A nanobody against a cyclin-like domain-containing protein

The surface covered by this nanobody was a patch of helices and adjoining loops on a cyclin-like domain-containing protein from the fish group Percomorphaceae. The target sequence may represent only one domain of that protein. All structures here were generated by a model, and the binding effects were predicted from them rather than measured.

Target sequence: MAVHRGPSTKWLFTREQLENTPSRRCGIEADKELAYRQQAANLIQEIGQRLNVSQLIINTAIVYMHRFYMIHSFTKFNRNIISQTTLFLAAKVEEQPRKLEHVIKIAHAWINPQDPPLDTKSNVSKLSEVLRSLGLCQYIIF

Starting nanobody: QVQLQESGGGLVQAGGSLRLSCAASGSSIINRLAGWYRQAPGKQREFVAISDNFSSTYAGSVKGRFTISRDNAKNTVYLQMNSLEPEDTAVYYCNVERGNKEYWGQGTQVTVSA

Predicted starting complex, target first:
Amino acid sequence: MAVHRGPSTKWLFTREQLENTPSRRCGIEADKELAYRQQAANLIQEIGQRLNVSQLIINTAIVYMHRFYMIHSFTKFNRNIISQTTLFLAAKVEEQPRKLEHVIKIAHAWINPQDPPLDTKSNVSKLSEVLRSLGLCQYIIF
Amino acid sequence: QVQLQESGGGLVQAGGSLRLSCAASGSSIINRLAGWYRQAPGKQREFVAISDNFSSTYAGSVKGRFTISRDNAKNTVYLQMNSLEPEDTAVYYCNVERGNKEYWGQGTQVTVSA
Repeated sequence: MAVHRGPSTKWLFTREQLENTPSRRCGIEADKELAYRQQAANLIQEIGQRLNVSQLIINTAIVYMHRFYMIHSFTKFNRNIISQTTLFLAAKVEEQPRKLEHVIKIAHAWINPQDPPLDTKSNVSKLSEVLRSLGLCQYIIF
Repeated sequence: QVQLQESGGGLVQAGGSLRLSCAASGSSIINRLAGWYRQAPGKQREFVAISDNFSSTYAGSVKGRFTISRDNAKNTVYLQMNSLEPEDTAVYYCNVERGNKEYWGQGTQVTVSA
């Protein structure tokens, strides 16, 4: 893991690094990893539009998602959760915050359009997973 | 619980076409990632195509020849396979993801003769 690179090169990757991501080391093929990254970007775009955040915030969240999956595997971190987490974080960083419970509810409604609305007070597991992911995501801002 | 049933496989000559279907039951495929994988004899299962409602991604070896699509009213995912080559011979599996779980069909055999 290239953790101690300076700020100017921290998120610059060689072709070998791009071909040997944590997901690749966990057995995900390159084309499947690309598909996962595209779907996560699509999730962030769709949820962000429904949250009425700016395109700047959406694009920032997409960058955060790509950075996250350069150091973590898709097999270990659910892309639906990370998409919500990066969007919440990007909104906060860009000083147009949204309530975490609102982000989770909107994401649930889009991902599961035929299910009942999510009651976040009774869904502690999802909230806990997003909160844990927030702790991991602070590294990717800088 | 999602159950998947593939169909549409068979024997076809090189240059021919086939359309595979994957009927899902037990849960809707709307806004879910769904795709196709294949496994040739003696090889590992490999990615072929995957889609959501907005975009599709293809393995390089099939790009331009195969098209994934879906019919949400029938809860079904399709793979249109054109310009088939003998190297496309494999068992083709449907895959649908829900949450952290992957669901797989039983597979349908595609055989492409020279």

Residues are numbered sequentially along each chain, without an antibody numbering scheme. Every design carried mutations in the nanobody and was compared with the template, meaning the best design up to that point. The first template was the starting nanobody, which the model could not place reliably on the target.

Predicted affinity after Tyr58Lys, in CDR2, stood level with that of the template. The lysine only grazed the target's Asp31, so although the charges were complementary, no salt bridge appeared. Tyr58 was retained.

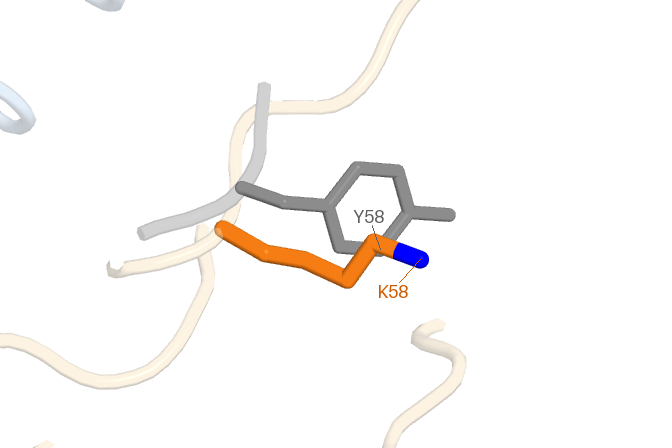
Tyr58Lys, with no target residue near enough to draw; close-ups show the old side chain in gray, the new one in orange and target residues in blue. Throughout, dashed lines are the polar contacts of just the one model drawn; the text goes by what most predictions agree on, which may be fewer bonds.

For Asn31Arg, in CDR1, predicted binding was higher, and this design became the template. Where the asparagine version had no dependable placement, the arginine hydrogen-bonded to the backbone of the target's Trp110 and packed against that residue. Arginine combines a long, partly nonpolar stem with a tip rich in hydrogen-bond donors, which probably let it do both jobs.

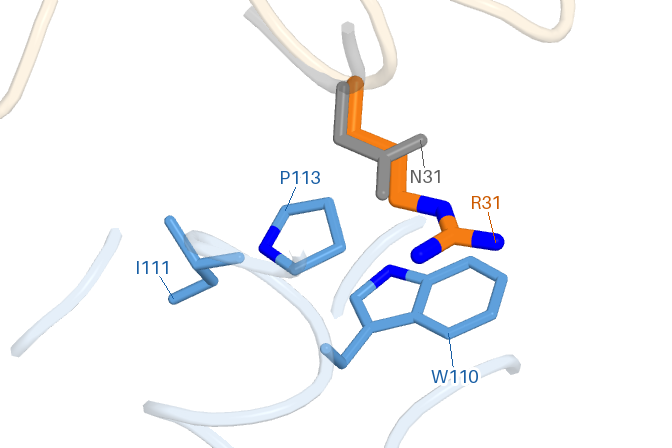
Asn31Arg with the target's Trp110, Ile111 and Pro113.

Arg31Tyr was a large predicted setback and was discarded. The hydrogen bond and packing at the target's Trp110 gave way to a complex that could no longer be modelled with confidence. With both asparagine and tyrosine faring poorly, neither polarity nor bulk seemed sufficient here, and arginine's flexible reach was the likelier requirement.

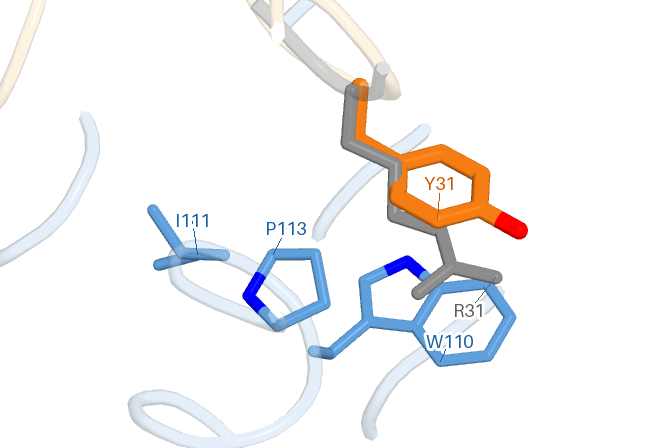
Arg31Tyr with the target's Trp110, Ile111 and Pro113.

Leu33Ser/Phe54Leu greatly strengthened predicted binding, and both mutations entered the template. In CDR1, Leu33 had rested against the target's Tyr36 and Gln39, whereas the serine hydrogen-bonded to Gln39 and Arg79, a plausible fit for a small hydroxyl among polar neighbours. In CDR2, Leu54 covered the same target residues as the phenylalanine had: Asn42, Glu46 and Trp110. The nanobody's Arg31 also gained packing against the target's Pro113, as did its Ile50 against Tyr36. Because the mutations came together, neither could be credited alone.

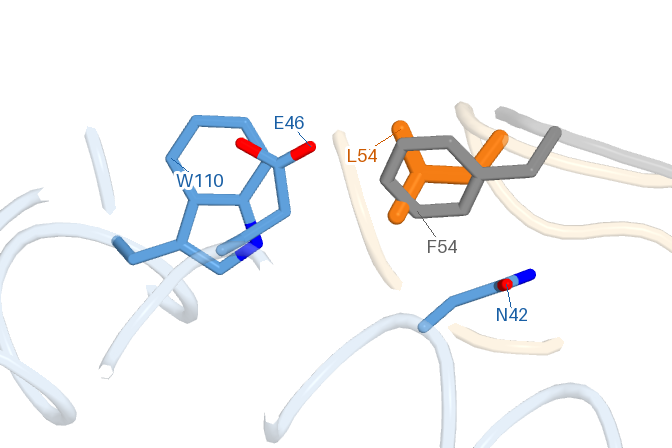
Phe54Leu with the target's Asn42, Glu46 and Trp110.

As a result of Arg32Gln, in CDR1, predicted affinity was neither gained nor lost. The arginine's hydrogen bond to the target's Asn112 was replaced by one from glutamine to the backbone of Ile111, which may have compensated. A backbone hydrogen bond from the nanobody's Gly99 to the target's Asn78 disappeared without evident cost. The template kept Arg32.

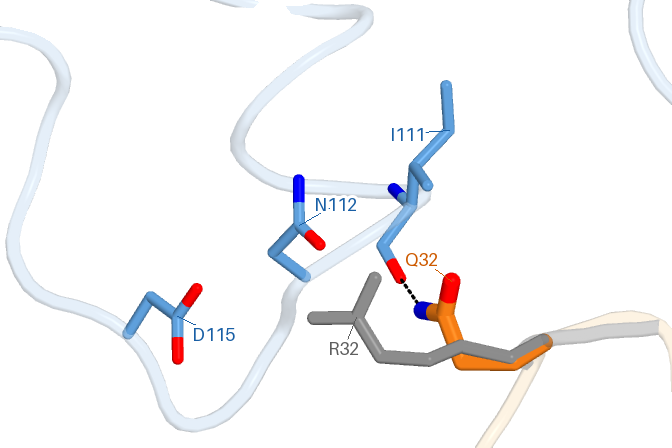
Arg32Gln with the target's Ile111, Asn112 and Asp115.

Modelled affinity after Ile30Asn, also in CDR1, was about equal to the template's. Isoleucine had packed against Pro113 and Gln114 in a target loop, while asparagine only brushed those two and Ile111. That nonpolar packing therefore appeared to contribute little. Ile30 stayed.

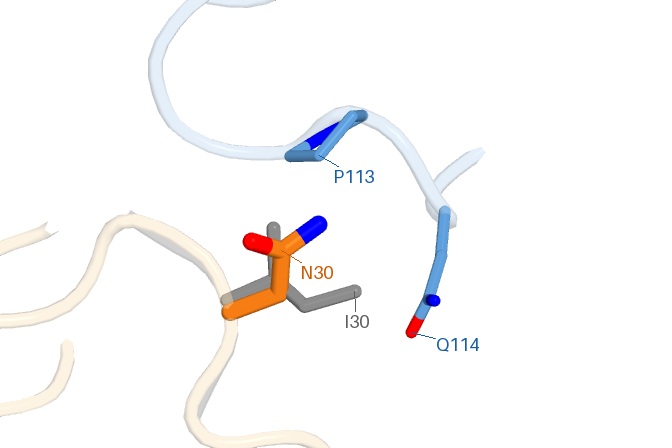
Ile30Asn with the target's Pro113 and Gln114.

With Ile30Pro, predicted binding was lower, and the mutation was dropped. Proline gave up the packing on the target's Pro113 and Gln114 and made only faint contact with Ile111 and Asn112. The nanobody's Arg31 gained packing and a backbone-to-backbone hydrogen bond with the target's Ile111, and Arg32 bonded to the backbone of Gln39. However, three nanobody-to-target hydrogen bonds were lost: Arg32 to Asn112, Ser33 to Gln39 and Glu97 to Tyr36. Since asparagine had been tolerated, the cost probably came from proline's constrained backbone rearranging CDR1.

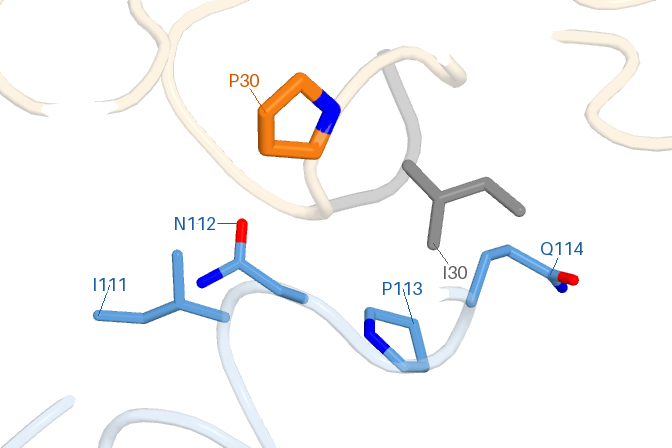
Ile30Pro with the target's Ile111, Asn112, Pro113 and Gln114.

Ile50Val, in CDR2, amounted to a neutral change in the prediction. Isoleucine had lain against the target's Ala35 and Tyr36, and valine, one carbon smaller, just reached Lys32, Ala35 and Gln39. The nanobody also lost Ile30's packing on the target's Gln114 and the hydrogen bonds from Ser33 to Arg79 and Gly99 to Asn78. The contacts did not explain why these losses were tolerated. The template was unchanged.

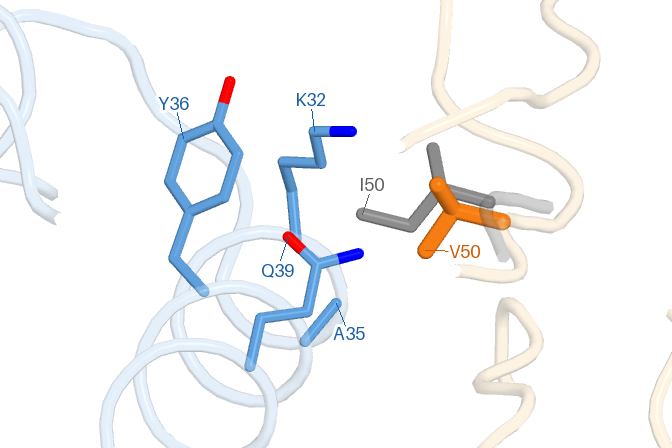
Ile50Val with the target's Lys32, Ala35, Tyr36 and Gln39.

Ser33Pro weakened predicted binding and was not kept. Serine had hydrogen-bonded to the target's Gln39 and Arg79, but proline, which has no hydroxyl, merely packed against Gln39. Also lost were the nanobody's Ile50 and Glu97 contacts with the target's Tyr36, and the Gly99 bond to Asn78. This suggested that position 33 suited a small polar residue, though backbone strain from proline could also have contributed.

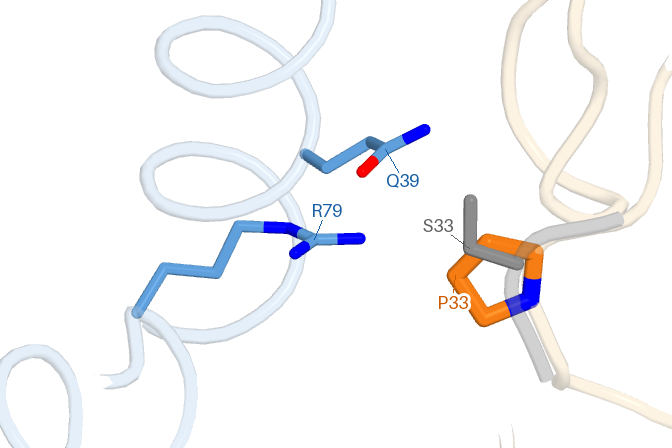
Ser33Pro with the target's Gln39 and Arg79.

Through Thr57Phe, in CDR2, predicted affinity was gained, and the design became the template. Threonine had packed only on the target's Ala35, while the phenyl ring extended over Ala35, Gln38 and Gln39. The nanobody's Asp52 also picked up a hydrogen bond to Gln39. The larger nonpolar side chain probably helped by covering more of the helix, where alanine's small size leaves room and glutamine stems offer a surface to rest on.

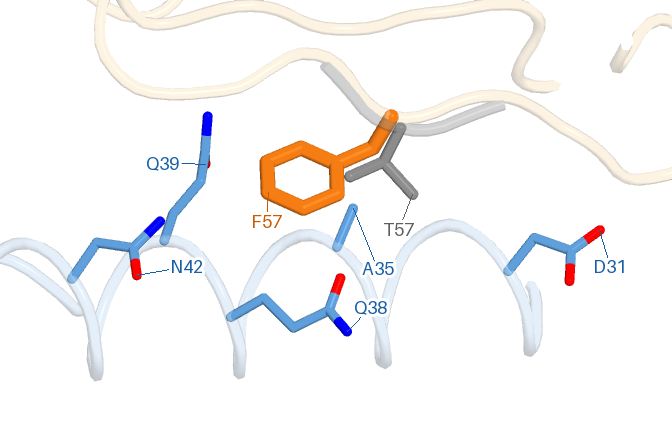
Thr57Phe with the target's Asp31, Ala35, Gln38, Gln39 and Asn42.

Computed affinity after Glu97Pro, in CDR3, fell far below that of the template. Glutamate had formed a salt bridge with the target's Arg79, which proline scarcely contacted. The nanobody's Arg98 lost its own salt bridge to the target's Asp115, Asp52 lost its bond to Gln39, and Ser28 came away from Gln114. Removing the charge and distorting the base of CDR3 were both plausible causes, and this design could not separate them. Glu97 was retained.

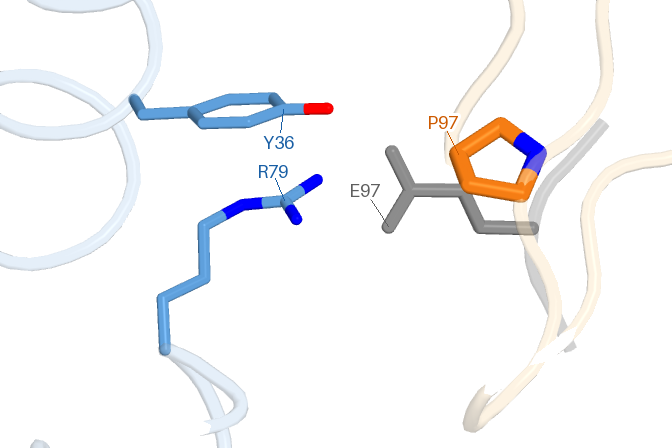
Glu97Pro with the target's Tyr36 and Arg79.

For Phe57Leu, predicted binding held steady. Leucine still packed against the target's Ala35 and Gln38, although its position no longer covered Gln39 and the nanobody's Asp52 lost its hydrogen bond there. Taken with the threonine result, this pointed to nonpolar bulk over Ala35 and Gln38 as the useful feature, with no need for an aromatic ring. Phe57 remained in the template.

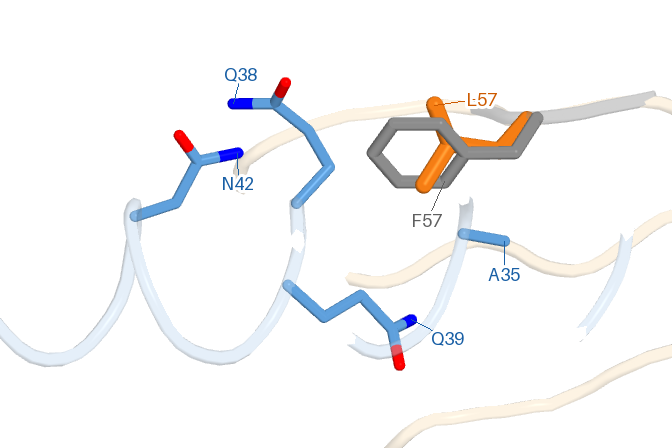
Phe57Leu with the target's Ala35, Gln38, Gln39 and Asn42.

Arg32Pro/Glu102Tyr was a major setback in the prediction, and neither mutation was kept. In this template Arg32 had a hydrogen bond to the target's Asn112 and a salt bridge to Asp115; proline had neither and only skimmed Ile111. In CDR3, Glu102 had been at the fringe of the target's Tyr36, and tyrosine stayed just as loosely near Tyr36, Asn78 and Arg79. New hydrogen bonds from the nanobody's Ser28 to the target's Gln114 and from Glu97 to Asn78 came with the loss of Ile30's packing on Pro113 and Gly99's bond to Asn78. The proline was the likelier cause, given the earlier CDR1 prolines, but it was not tested alone.

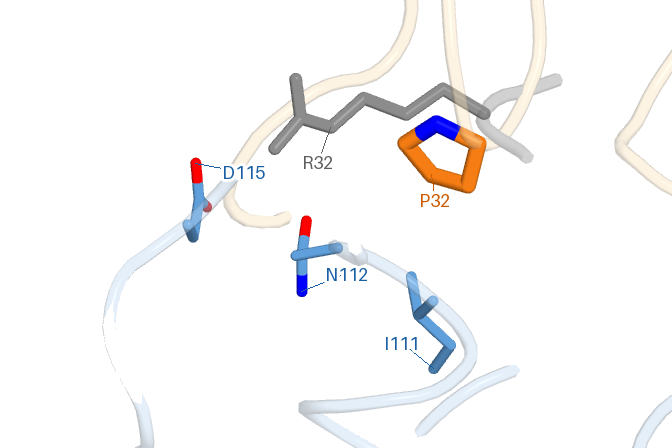
Arg32Pro with the target's Ile111, Asn112 and Asp115.

Leu54Arg left predicted binding essentially unchanged and was not adopted. Leucine's packing on the target's Asn42, Glu46 and Trp110 shrank to a glancing contact with Glu46, with no salt bridge despite the opposite charges. The nanobody's Gly99 again lost its bond to the target's Asn78. Close packing at position 54 thus seemed dispensable.

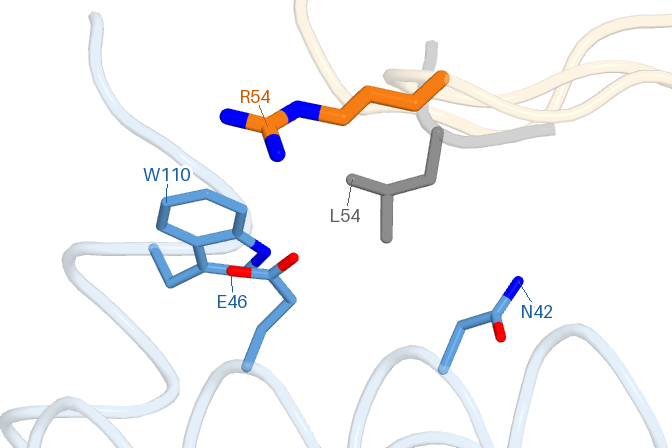
Leu54Arg with the target's Asn42, Glu46 and Trp110.

As a result of Asp52Glu, in CDR2, a great deal of predicted affinity was lost, and the template kept Asp52. Aspartate had both packed against and hydrogen-bonded to the target's Gln39, whereas the glutamate version had no reliable bound arrangement. The charge was the same, and the hydrogen bond had been lost harmlessly in Phe57Leu, so the likelier problem was that the extra methylene did not fit.

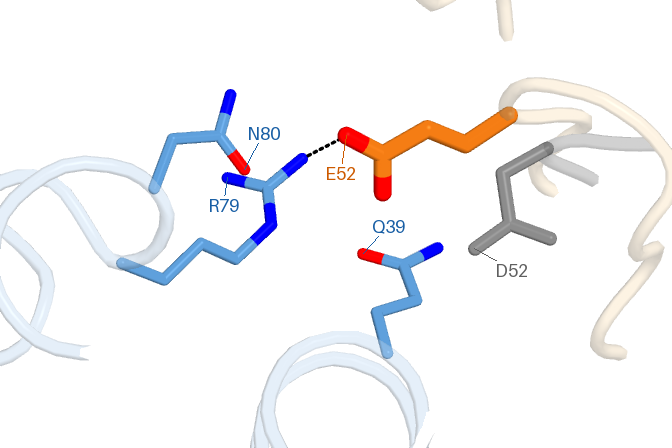
Asp52Glu with the target's Gln39, Arg79 and Asn80.

Expected affinity after Arg32Gln/Asn53Ser stood level with that of the template. Gln32 gave up arginine's salt bridge to the target's Asp115 but kept a hydrogen bond to Asn112 and added one to the Ile111 backbone. In CDR2, Asn53 had made no consistent contact, and serine only grazed the target's Trp110. The nanobody's Gly99 bond to the target's Asn78 was lost once more. As with Arg32Gln alone, a neutral hydrogen-bonding side chain appeared adequate at position 32. Neither mutation was carried forward.

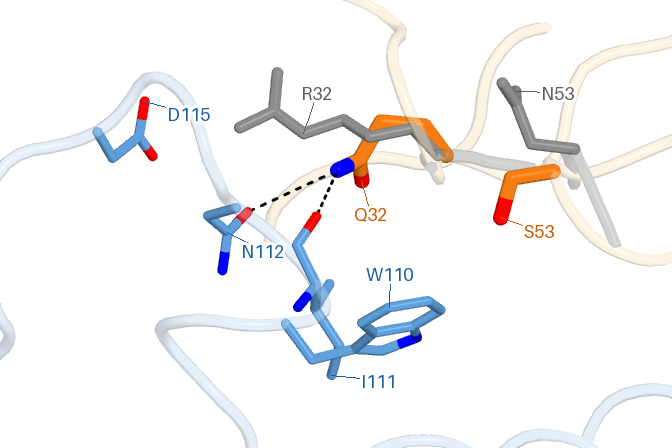
Arg32Gln/Asn53Ser with the target's Trp110, Ile111, Asn112 and Asp115.

The best design overall was Asn31Arg/Leu33Ser/Phe54Leu/Thr57Phe. Its interface was modelled with confidence, and its predicted binding was far better than that of the starting nanobody.

Final nanobody: QVQLQESGGGLVQAGGSLRLSCAASGSSIIRRSAGWYRQAPGKQREFVAISDNLSSFYAGSVKGRFTISRDNAKNTVYLQMNSLEPEDTAVYYCNVERGNKEYWGQGTQVTVSA

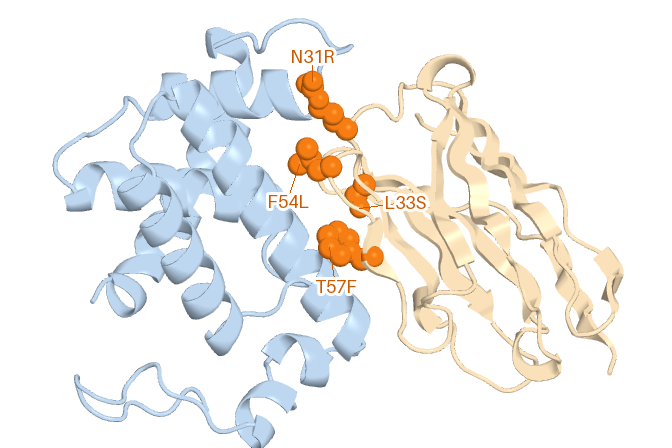
The final complex, with the target in pale blue, the nanobody in pale orange and the side chains that differ from the start as orange spheres.

The predictions favored a binder that engaged three parts of this target. At Trp110 and the following loop, they favored arginine at nanobody position 31, with a hydrogen-bonding arginine or glutamine at 32. Along the target helix from Ala35 to Asn42, they favored a short aspartate at nanobody position 52 and a large nonpolar residue, phenylalanine or leucine, at 57. Around the target's Arg79, they favored the nanobody's Glu97 as a charge partner and Ser33, which also reached Gln39, although the serine's gain was seen only together with Phe54Leu.

Nanobody positions 30, 50, 53 and 54 tolerated the non-proline substitutions tried, and Gly99's bond to the target's Asn78 was repeatedly expendable. The predictions argued against asparagine or tyrosine at 31, a longer acid at 52, and proline at 30, 33, 97 and probably 32.